# Minibinder variants against a Staphylococcaceae helix-turn-helix protein

The target was a helix-turn-helix domain-containing protein from Staphylococcaceae.

Target sequence: MSKTLNVVPSRTNTVISDEQVVKIEPIFARPNQLAKIYAISPSTISNYIKEIEASNDFSYLVKRPSPSIVIVEIKGFKDFLTDRQKKNFRKINKQ

Starting binder, the first template: SSEDIELLVEFAKMLKEKGLEDEFKREVTKQFKENGYSDKLIDSLIKIVEKAFNGLPAKEVEEELKKIGFPEEALFGLLTKADQLLNAANQ

A model of the two together, with the target as the first chain:
């Protein structure tokens, strides 16, 4: 299996570009994509988006480019989940 | 992260104290199936969850999750379900 002839001239350029593009993670996701990424139910995701939009700290995460489209910044959503879990753990531990 | 695994183990202790082990396993299975995870991964995950209920330390839970290829982001699904069940039990 020689890749030299096929890869070096055009495939190397394509492979480098394609791998760079493929390895770039999406910045925004739709709610159903968030559900799959984080293994959280769609109804819970919907409730979290409402909570985020009401928040001063996290409201920037949600974009509505049209009335029927909602997208959420993925990295910031992870930060929201982390913050929420810390608050809930402290609440439960206090009894 | 390792902090999230430690939190999961603490939630497992709380779930066990409240008798919610079987409900948690059923709900996790349902949730992960709905999100498109394979039955093989889910079955392996449930075995790790059972070990956590029986006292497996967080470091070993983390190692077993890595061995089965559990996506790190999906840990939030476990934490969220545990939180939901524990909060419902407190109402």
């Amino acid at each position: 299996m020689s890749k030299t002839l096929n890869v070096v001239p055009s495939r190397t350029n394509t492979v480098i570009s394609d791998e760079q593009v493929v390895k770039i993670e999406p910045i925004f996701a739709r709610p159903n994509q968030l559900a799959k990424i984080y293994a959280i139910s769609p109804s819970t995701i919907s409730n979290y988006i409402k909570e985020i939009e009401a928040s001063n700290d996290f409201s920037y995460l949600v974009k509505r480019p049209s009335p029927s489209i909602v997208i959420v910044e993925i990295k910031g959503f992870k930060d929201f989940l982390t913050d929420r879990q810390k608050k809930n753990f402290r609440k439960i531990n206090k009894q | 992260s390792s902090e999230d695994i430690e939190l999961l183990v603490e939630f497992a202790k709380m779930l066990k104290e409240k008798g919610l082990e079987d409900e948690f396993k059923r709900e996790v299975t349902k949730q992960f199936k709905e999100n498109g995870y394979s039955d093989k991964l889910i079955d392996s995950l449930i075995k790790i969850v059972e070990k956590a209920f029986n006292g497996l330390p967080a470091k070993e839970v983390e190692e077993e999750l890595k061995k089965i290829g559990f996506p790190e982001e999906a840990l939030f699904g476990l934490l969220t379900k545990a939180d939901q069940l524990l909060n419902a039990a407190n109402q």

All structures and changes in binding described here were computed, and none was measured.

## 1. E10Y

E10Y was predicted to reduce affinity for the target sharply compared with the template. In binder helix 1, E10 had rested against target F89. A tyrosine might have paired with that ring, but the variant could not be placed reliably on the target, so no contacts explained the loss.

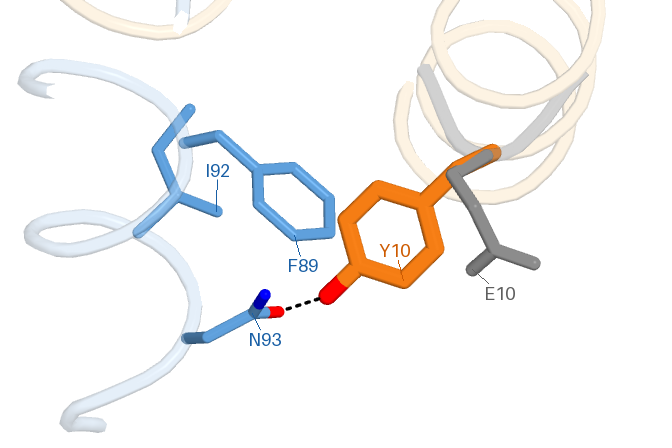
E10Y near target F89, I92 and N93, with the old side chain in gray, the new one in orange and target residues in blue. Only one of the repeated predictions is pictured each time, with dashes for its possible hydrogen bonds; only those that persist from model to model count as bonds in the text.

## 2. F76Q+Q84H

F76Q+Q84H appeared highly detrimental to modelled binding. In binder helix 5, F76 had sat among target Y38, K78 and L81, while binder Q84 had hydrogen-bonded to target T44. The variant had no dependable binding arrangement. A polar glutamine probably suited that largely nonpolar patch poorly, though the two mutations could not be judged separately.

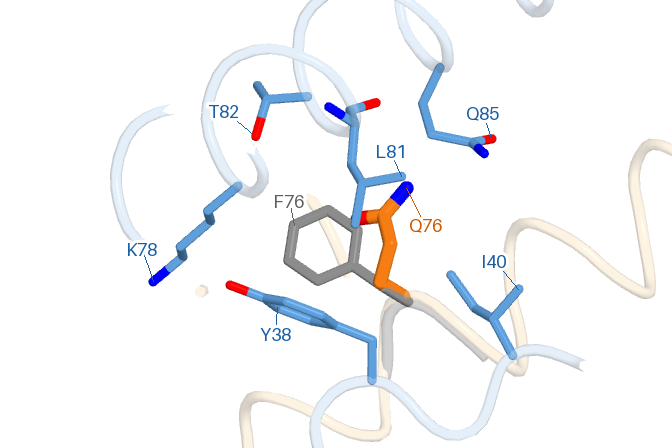
F76Q laid onto the template's pose, with target Y38, K78 and L81 nearby.

## 3. E50D

With E50D, predicted binding appeared essentially unaffected, and the mutation was not kept. Neither acidic side chain made a lasting contact with the target from this position in binder helix 3. Elsewhere, binder M14 reached target F89 and binder T80 gained a hydrogen bond to target Q85, without evident benefit.

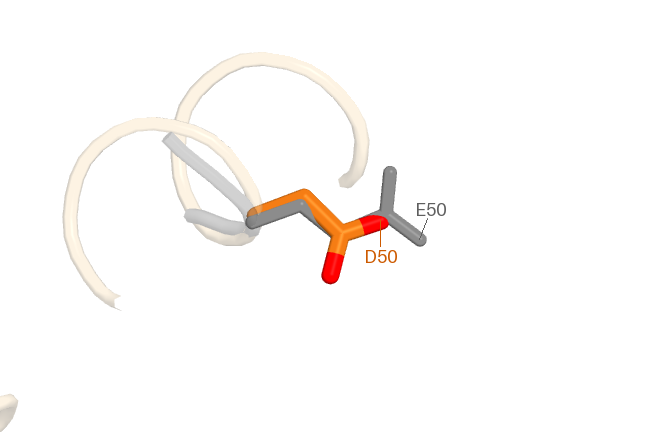
E50D, with no target residue close enough to be drawn.

## 4. E73V+F76Y

The E73V+F76Y design underperformed the template in the predictions. In binder helix 5, E73 had lain against target I37 and Y38, and binder F76 against target Y38, K78 and L81. Valine shortened the first side chain and tyrosine added a hydroxyl to the second. Either could have disturbed the fit, but the modelled complex was too uncertain to tell.

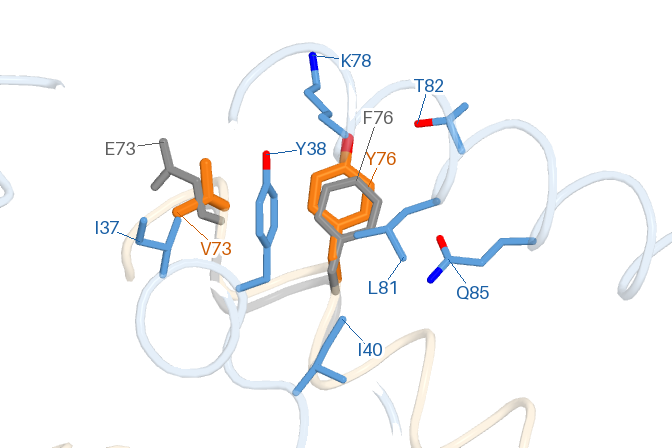
E73V+F76Y beside target I37, Y38, K78 and L81.

## 5. E73F

Relative to the template, E73F was predicted to favor complex formation. Binder F73 kept the glutamate's contacts with target I37 and Y38 and extended to target I74. These residues offer a hydrophobic surface, which an aromatic ring probably covered better than a charged side chain could. This design became the template.

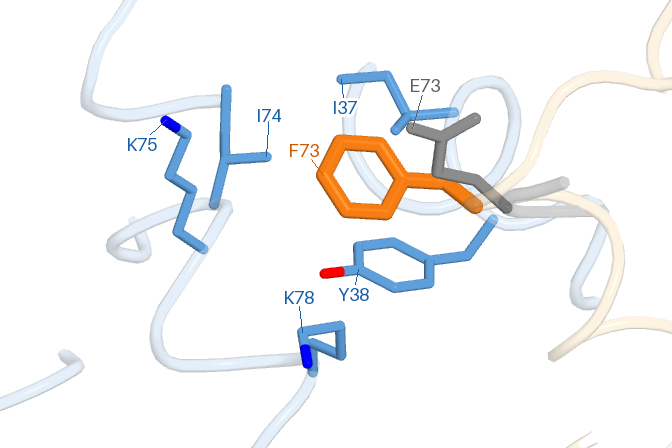
E73F among target I37, Y38, I74, K75 and K78.

## 6. Y37T+T80I

The computed grip of the Y37T+T80I variant on the target loosened. Y37, in a binder loop, had hydrogen-bonded to the backbone of target K36 and leaned on target A39, and the shorter threonine held neither contact. In binder helix 5, I80 kept the threonine's contacts with target I40 and Y48 and added L81, but gave up a hydrogen bond to target Q85. The lost loop anchor was a plausible cause, although neither mutation was tested alone.

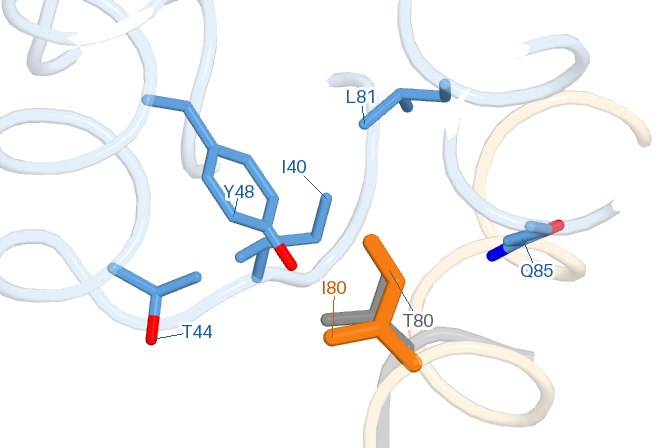
T80I near target I40, T44, Y48, L81 and Q85.

## 7. F32M

F32M was predicted to preserve roughly the template's affinity. In binder helix 2, F32 had pressed against target A39, which methionine only grazed. Binder Q31 traded its packing and backbone hydrogen bond at target A39 for contact with target S41, and binder N35 left target K36. A large nonpolar replacement seemed tolerable despite these shifts, but the template retained F32.

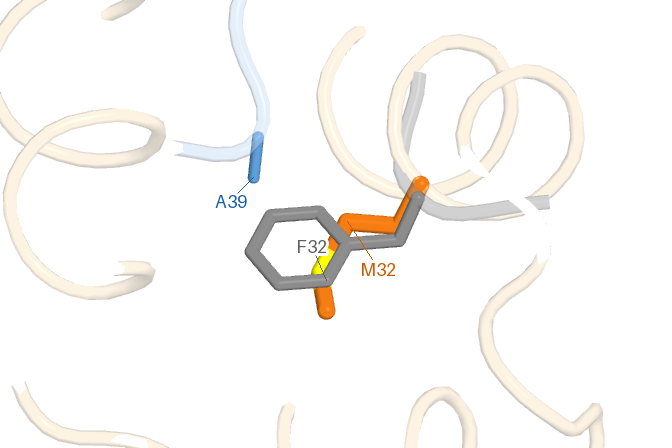
F32M beside target A39.

## 8. F76I

F76I appeared severely detrimental to predicted binding. The ring of binder F76 had nestled against target Y38, K78 and L81, and with isoleucine no trustworthy complex emerged. Since isoleucine is also hydrophobic, the result suggested that this site depended on the reach and flat shape of the ring as well as its nonpolar character.

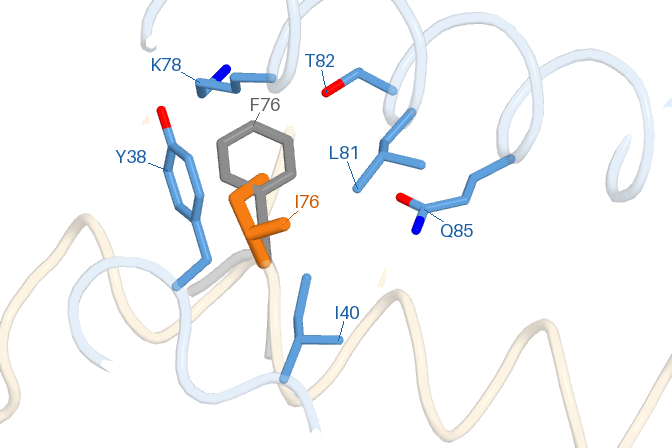
F76I with target Y38, I40, K78, L81, T82 and Q85.

## 9. F73I

In the presence of F73I, modelled binding appeared greatly diminished. Binder I73 still met target I37 and Y38 but fell short of I74. Binder N35 also lost contact with target K36, and binder Y37 lost its hydrogen bond to that residue's backbone. The ring may therefore have both covered the hydrophobic patch and helped seat the binder's loop.

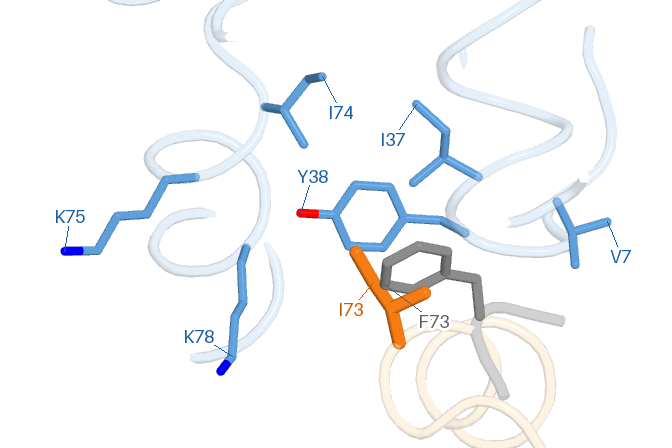
F73I near target V7, I37, Y38, I74 and K78.

## 10. F73V

The F73V design fell far below the template in predicted binding. Like isoleucine, binder V73 kept target I37 and Y38 and lost I74, this time with no other contacts lost. Glutamate, isoleucine and valine had all missed target I74 and all fared worse than phenylalanine, which pointed to reach across the patch as the important property.

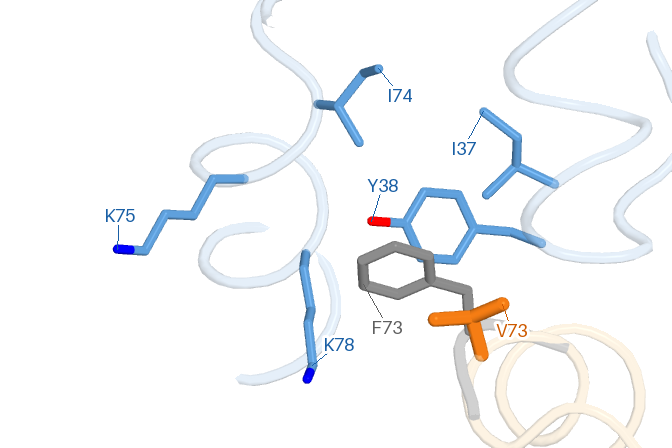
F73V beside target I37, Y38, I74, K75 and K78.

## 11. D83N

Relative to the template, D83N seemed to disfavor formation of the modelled complex. In binder helix 5, D83 had formed a salt bridge with target R84 and a hydrogen bond with target N88. Asparagine, similar in size but uncharged, stayed against N88 and made neither bond. The likely cost was giving up these polar interactions with nothing in return.

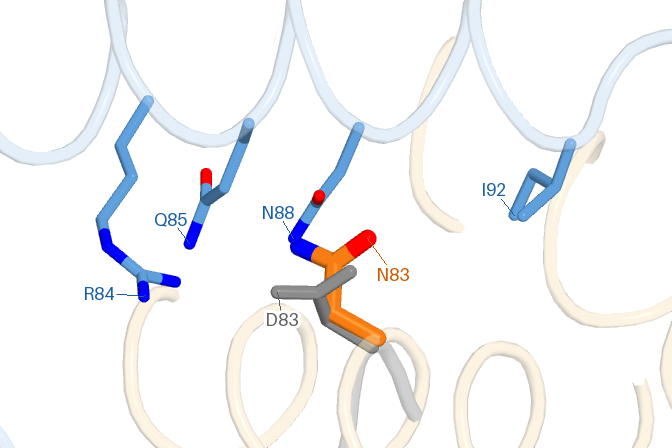
D83N near target R84, Q85, N88 and I92.

## 12. F32N

The predicted grip of the F32N variant weakened. Binder N32 only brushed target A39, and binder Y37 lost both its contact with A39 and its hydrogen bond to the backbone of target K36. Methionine had also made little contact with A39 but had left those Y37 interactions intact. Nonpolar bulk at binder position 32 may thus have mattered mainly as support for the loop.

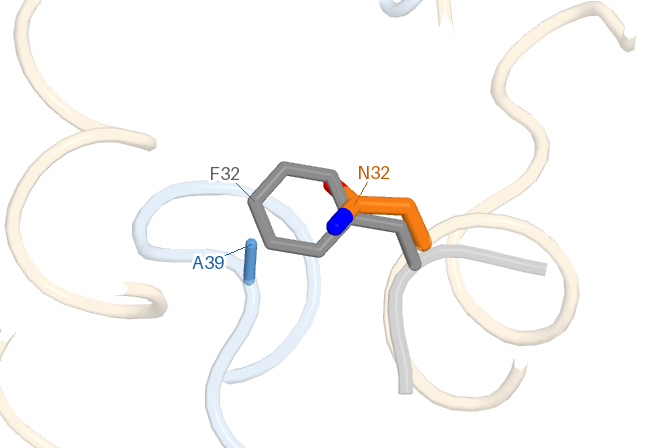
F32N next to target A39.

## 13. T80V

T80V, compared with the template, was predicted to enhance affinity. Binder V80 kept the threonine's contacts with target I40 and Y48 and dropped its hydrogen bond to target Q85. Valine has nearly the same shape, with a methyl in place of the hydroxyl, and a better match to these hydrophobic neighbors probably outweighed the lost bond. T80V joined E73F in the template.

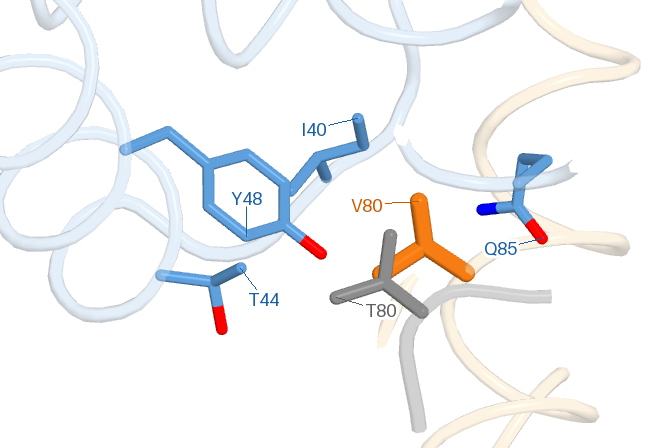
T80V among target I40, T44, Y48 and Q85.

## 14. F11Y+D83S

F11Y+D83S appeared strongly beneficial to computed binding. In binder helix 1, Y11 stayed against target F89 as the phenylalanine had, and added a hydrogen bond to target Q85. Binder S83 also bonded to Q85, giving up the aspartate's links to target R84 and N88. Elsewhere, binder L7 reached target Q85 and binder N87 gained a hydrogen bond to target N88.

Unlike D83N, this pair replaced the salt bridge with a new polar network, which may explain the gain, though neither mutation could be credited alone. Both were carried into the template.

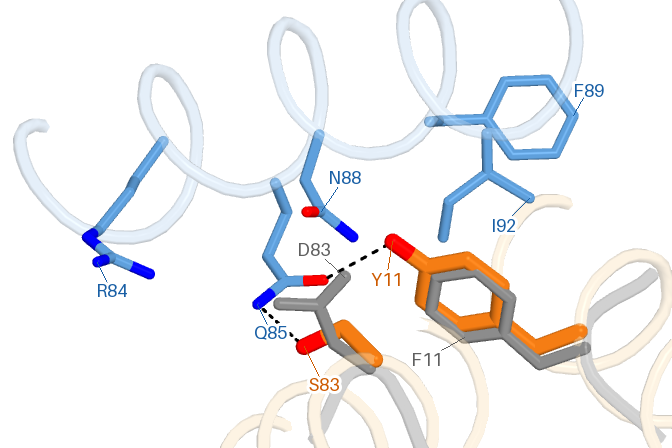
F11Y+D83S with target R84, Q85, N88, F89 and I92.

## 15. F32S

With F32S, predicted binding to the target appeared diminished. The small, polar serine no longer held target A39. Binder Y37 again lost its hold on target A39 and the backbone of K36, and binder N35 parted from K36 too. This echoed F32N and strengthened the inference that a large nonpolar residue here braced the binder's loop.

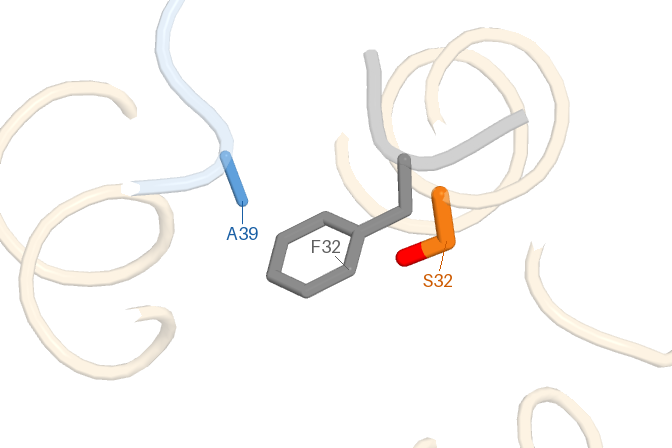
F32S near target A39.

## 16. F73I

F73I, made on the updated template, underperformed it by a wide margin in the predictions. Binder F73 had by now spanned target I37, Y38, I74 and K78, whereas isoleucine kept only Y38. Binder L7 and L79 left target Q85, and binder Y37 lost its bond to the backbone of target K36, although binder Q31 gained contact with target I40. The improvements elsewhere had apparently not made the ring dispensable.

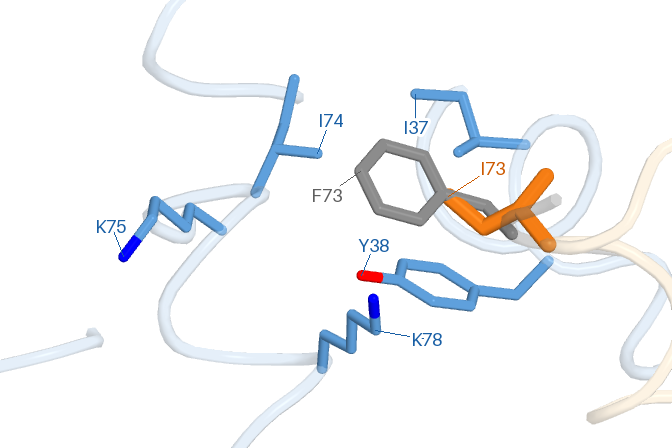
F73I among target I37, Y38, I74, K75 and K78.

## 17. V80Q

Relative to the template, V80Q was predicted to disfavor complex formation. Binder Q80 kept target I40 but lost Y48. Binder Y11 and S83 both lost their hydrogen bonds to target Q85, and binder M14 left target I92. New contacts from binder Y11 to target I92 and binder F76 to target Q85 did not compensate. The longer, polar side chain probably fitted the hydrophobic site poorly and unsettled the neighboring bonds.

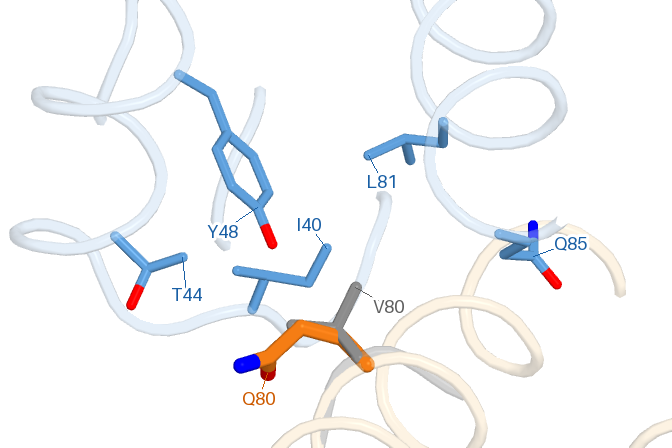
V80Q beside target I40, T44, Y48, L81 and Q85.

## 18. S83T+N90W

The modelled grip of the S83T+N90W variant loosened. Binder T83 lacked the serine's hydrogen bond to target Q85 and only skimmed Q85, N88 and I92. Near the end of binder helix 5, W90 settled against target I92, which the asparagine had scarcely reached, while binder N87 lost its bond to target N88. Threonine's extra methyl or tryptophan's bulk could each have disturbed the polar contacts.

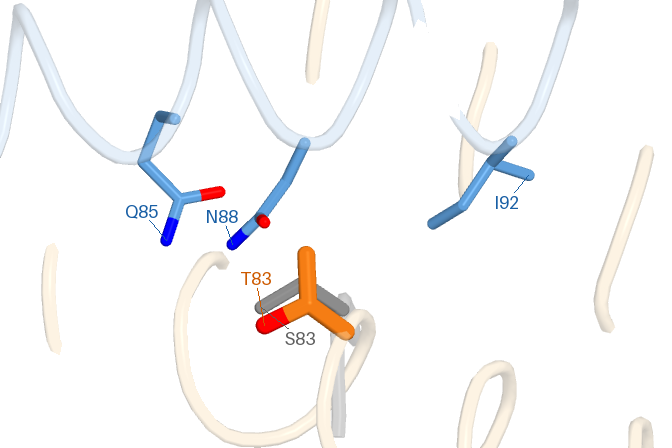
S83T near target Q85, N88 and I92.

## 19. D4E+L79G

D4E+L79G was predicted to reduce affinity compared with the template. In binder helix 1, D4 had only grazed target K78 and T82, and the longer glutamate hydrogen-bonded to target Q85. In binder helix 5, glycine removed most of L79's contact with Q85. Binder Y11 and S83 lost their bonds to that glutamine, and binder M14 left target I92. Glutamate may have competed for Q85, or glycine may have removed its support and made the helix less stable.

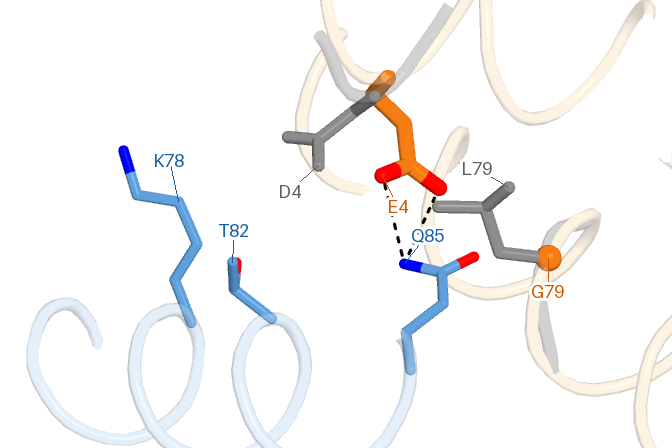
D4E+L79G with target K78, T82 and Q85.

## The best design and what the target wanted

Design 14 was the best overall, carrying F11Y+E73F+V80's parent mutation T80V+D83S relative to the start. It was predicted to bind far better than the starting binder, and its interface was modelled with confidence.

Final sequence: SSEDIELLVEYAKMLKEKGLEDEFKREVTKQFKENGYSDKLIDSLIKIVEKAFNGLPAKEVEEELKKIGFPEFALFGLLVKASQLLNAANQ

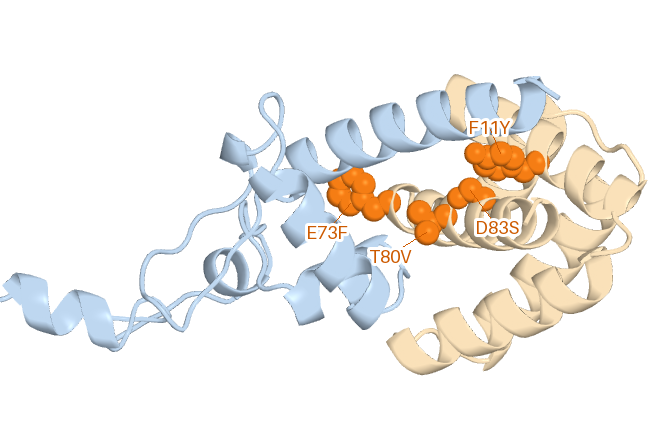
The whole final complex, with the target in pale blue, the binder in pale orange and the side chains that differ from the start as orange spheres.

The predictions favored a hydrophobic face on binder helix 5. Phenylalanine at binder position 73 covered target I37, Y38, I74 and K78, a second at 76 met target Y38, K78 and L81, and a compact valine at 80 suited target I40 and Y48. Alongside these, binder G77 made a backbone hydrogen bond with target Y38, and binder Q84 bonded to target T44.

Around target Q85, the favored arrangement was neutral hydrogen bonding from binder Y11 and S83, flanked by binder L7 and L79, with binder N87 bonding to target N88. Binder helix 1 and L86 covered target F89 and I92. At the other end of the interface, binder Y37 and Q31 bonded to the target backbone at K36, I37 and A39, and the loop seemed to need a large nonpolar residue, phenylalanine or methionine, at binder position 32.

The predictions argued most strongly against branched aliphatic residues at binder positions 73 and 76, and against tyrosine at 10. They also disfavored small polar residues at 32, glutamine at 80 and asparagine at 83. Y37T, L79G and the other mutations seen only in losing pairs remained suspect, with their individual effects unknown. Designs that added a contact while breaking the established hydrogen bonds to target Q85 were consistently predicted to bind less well.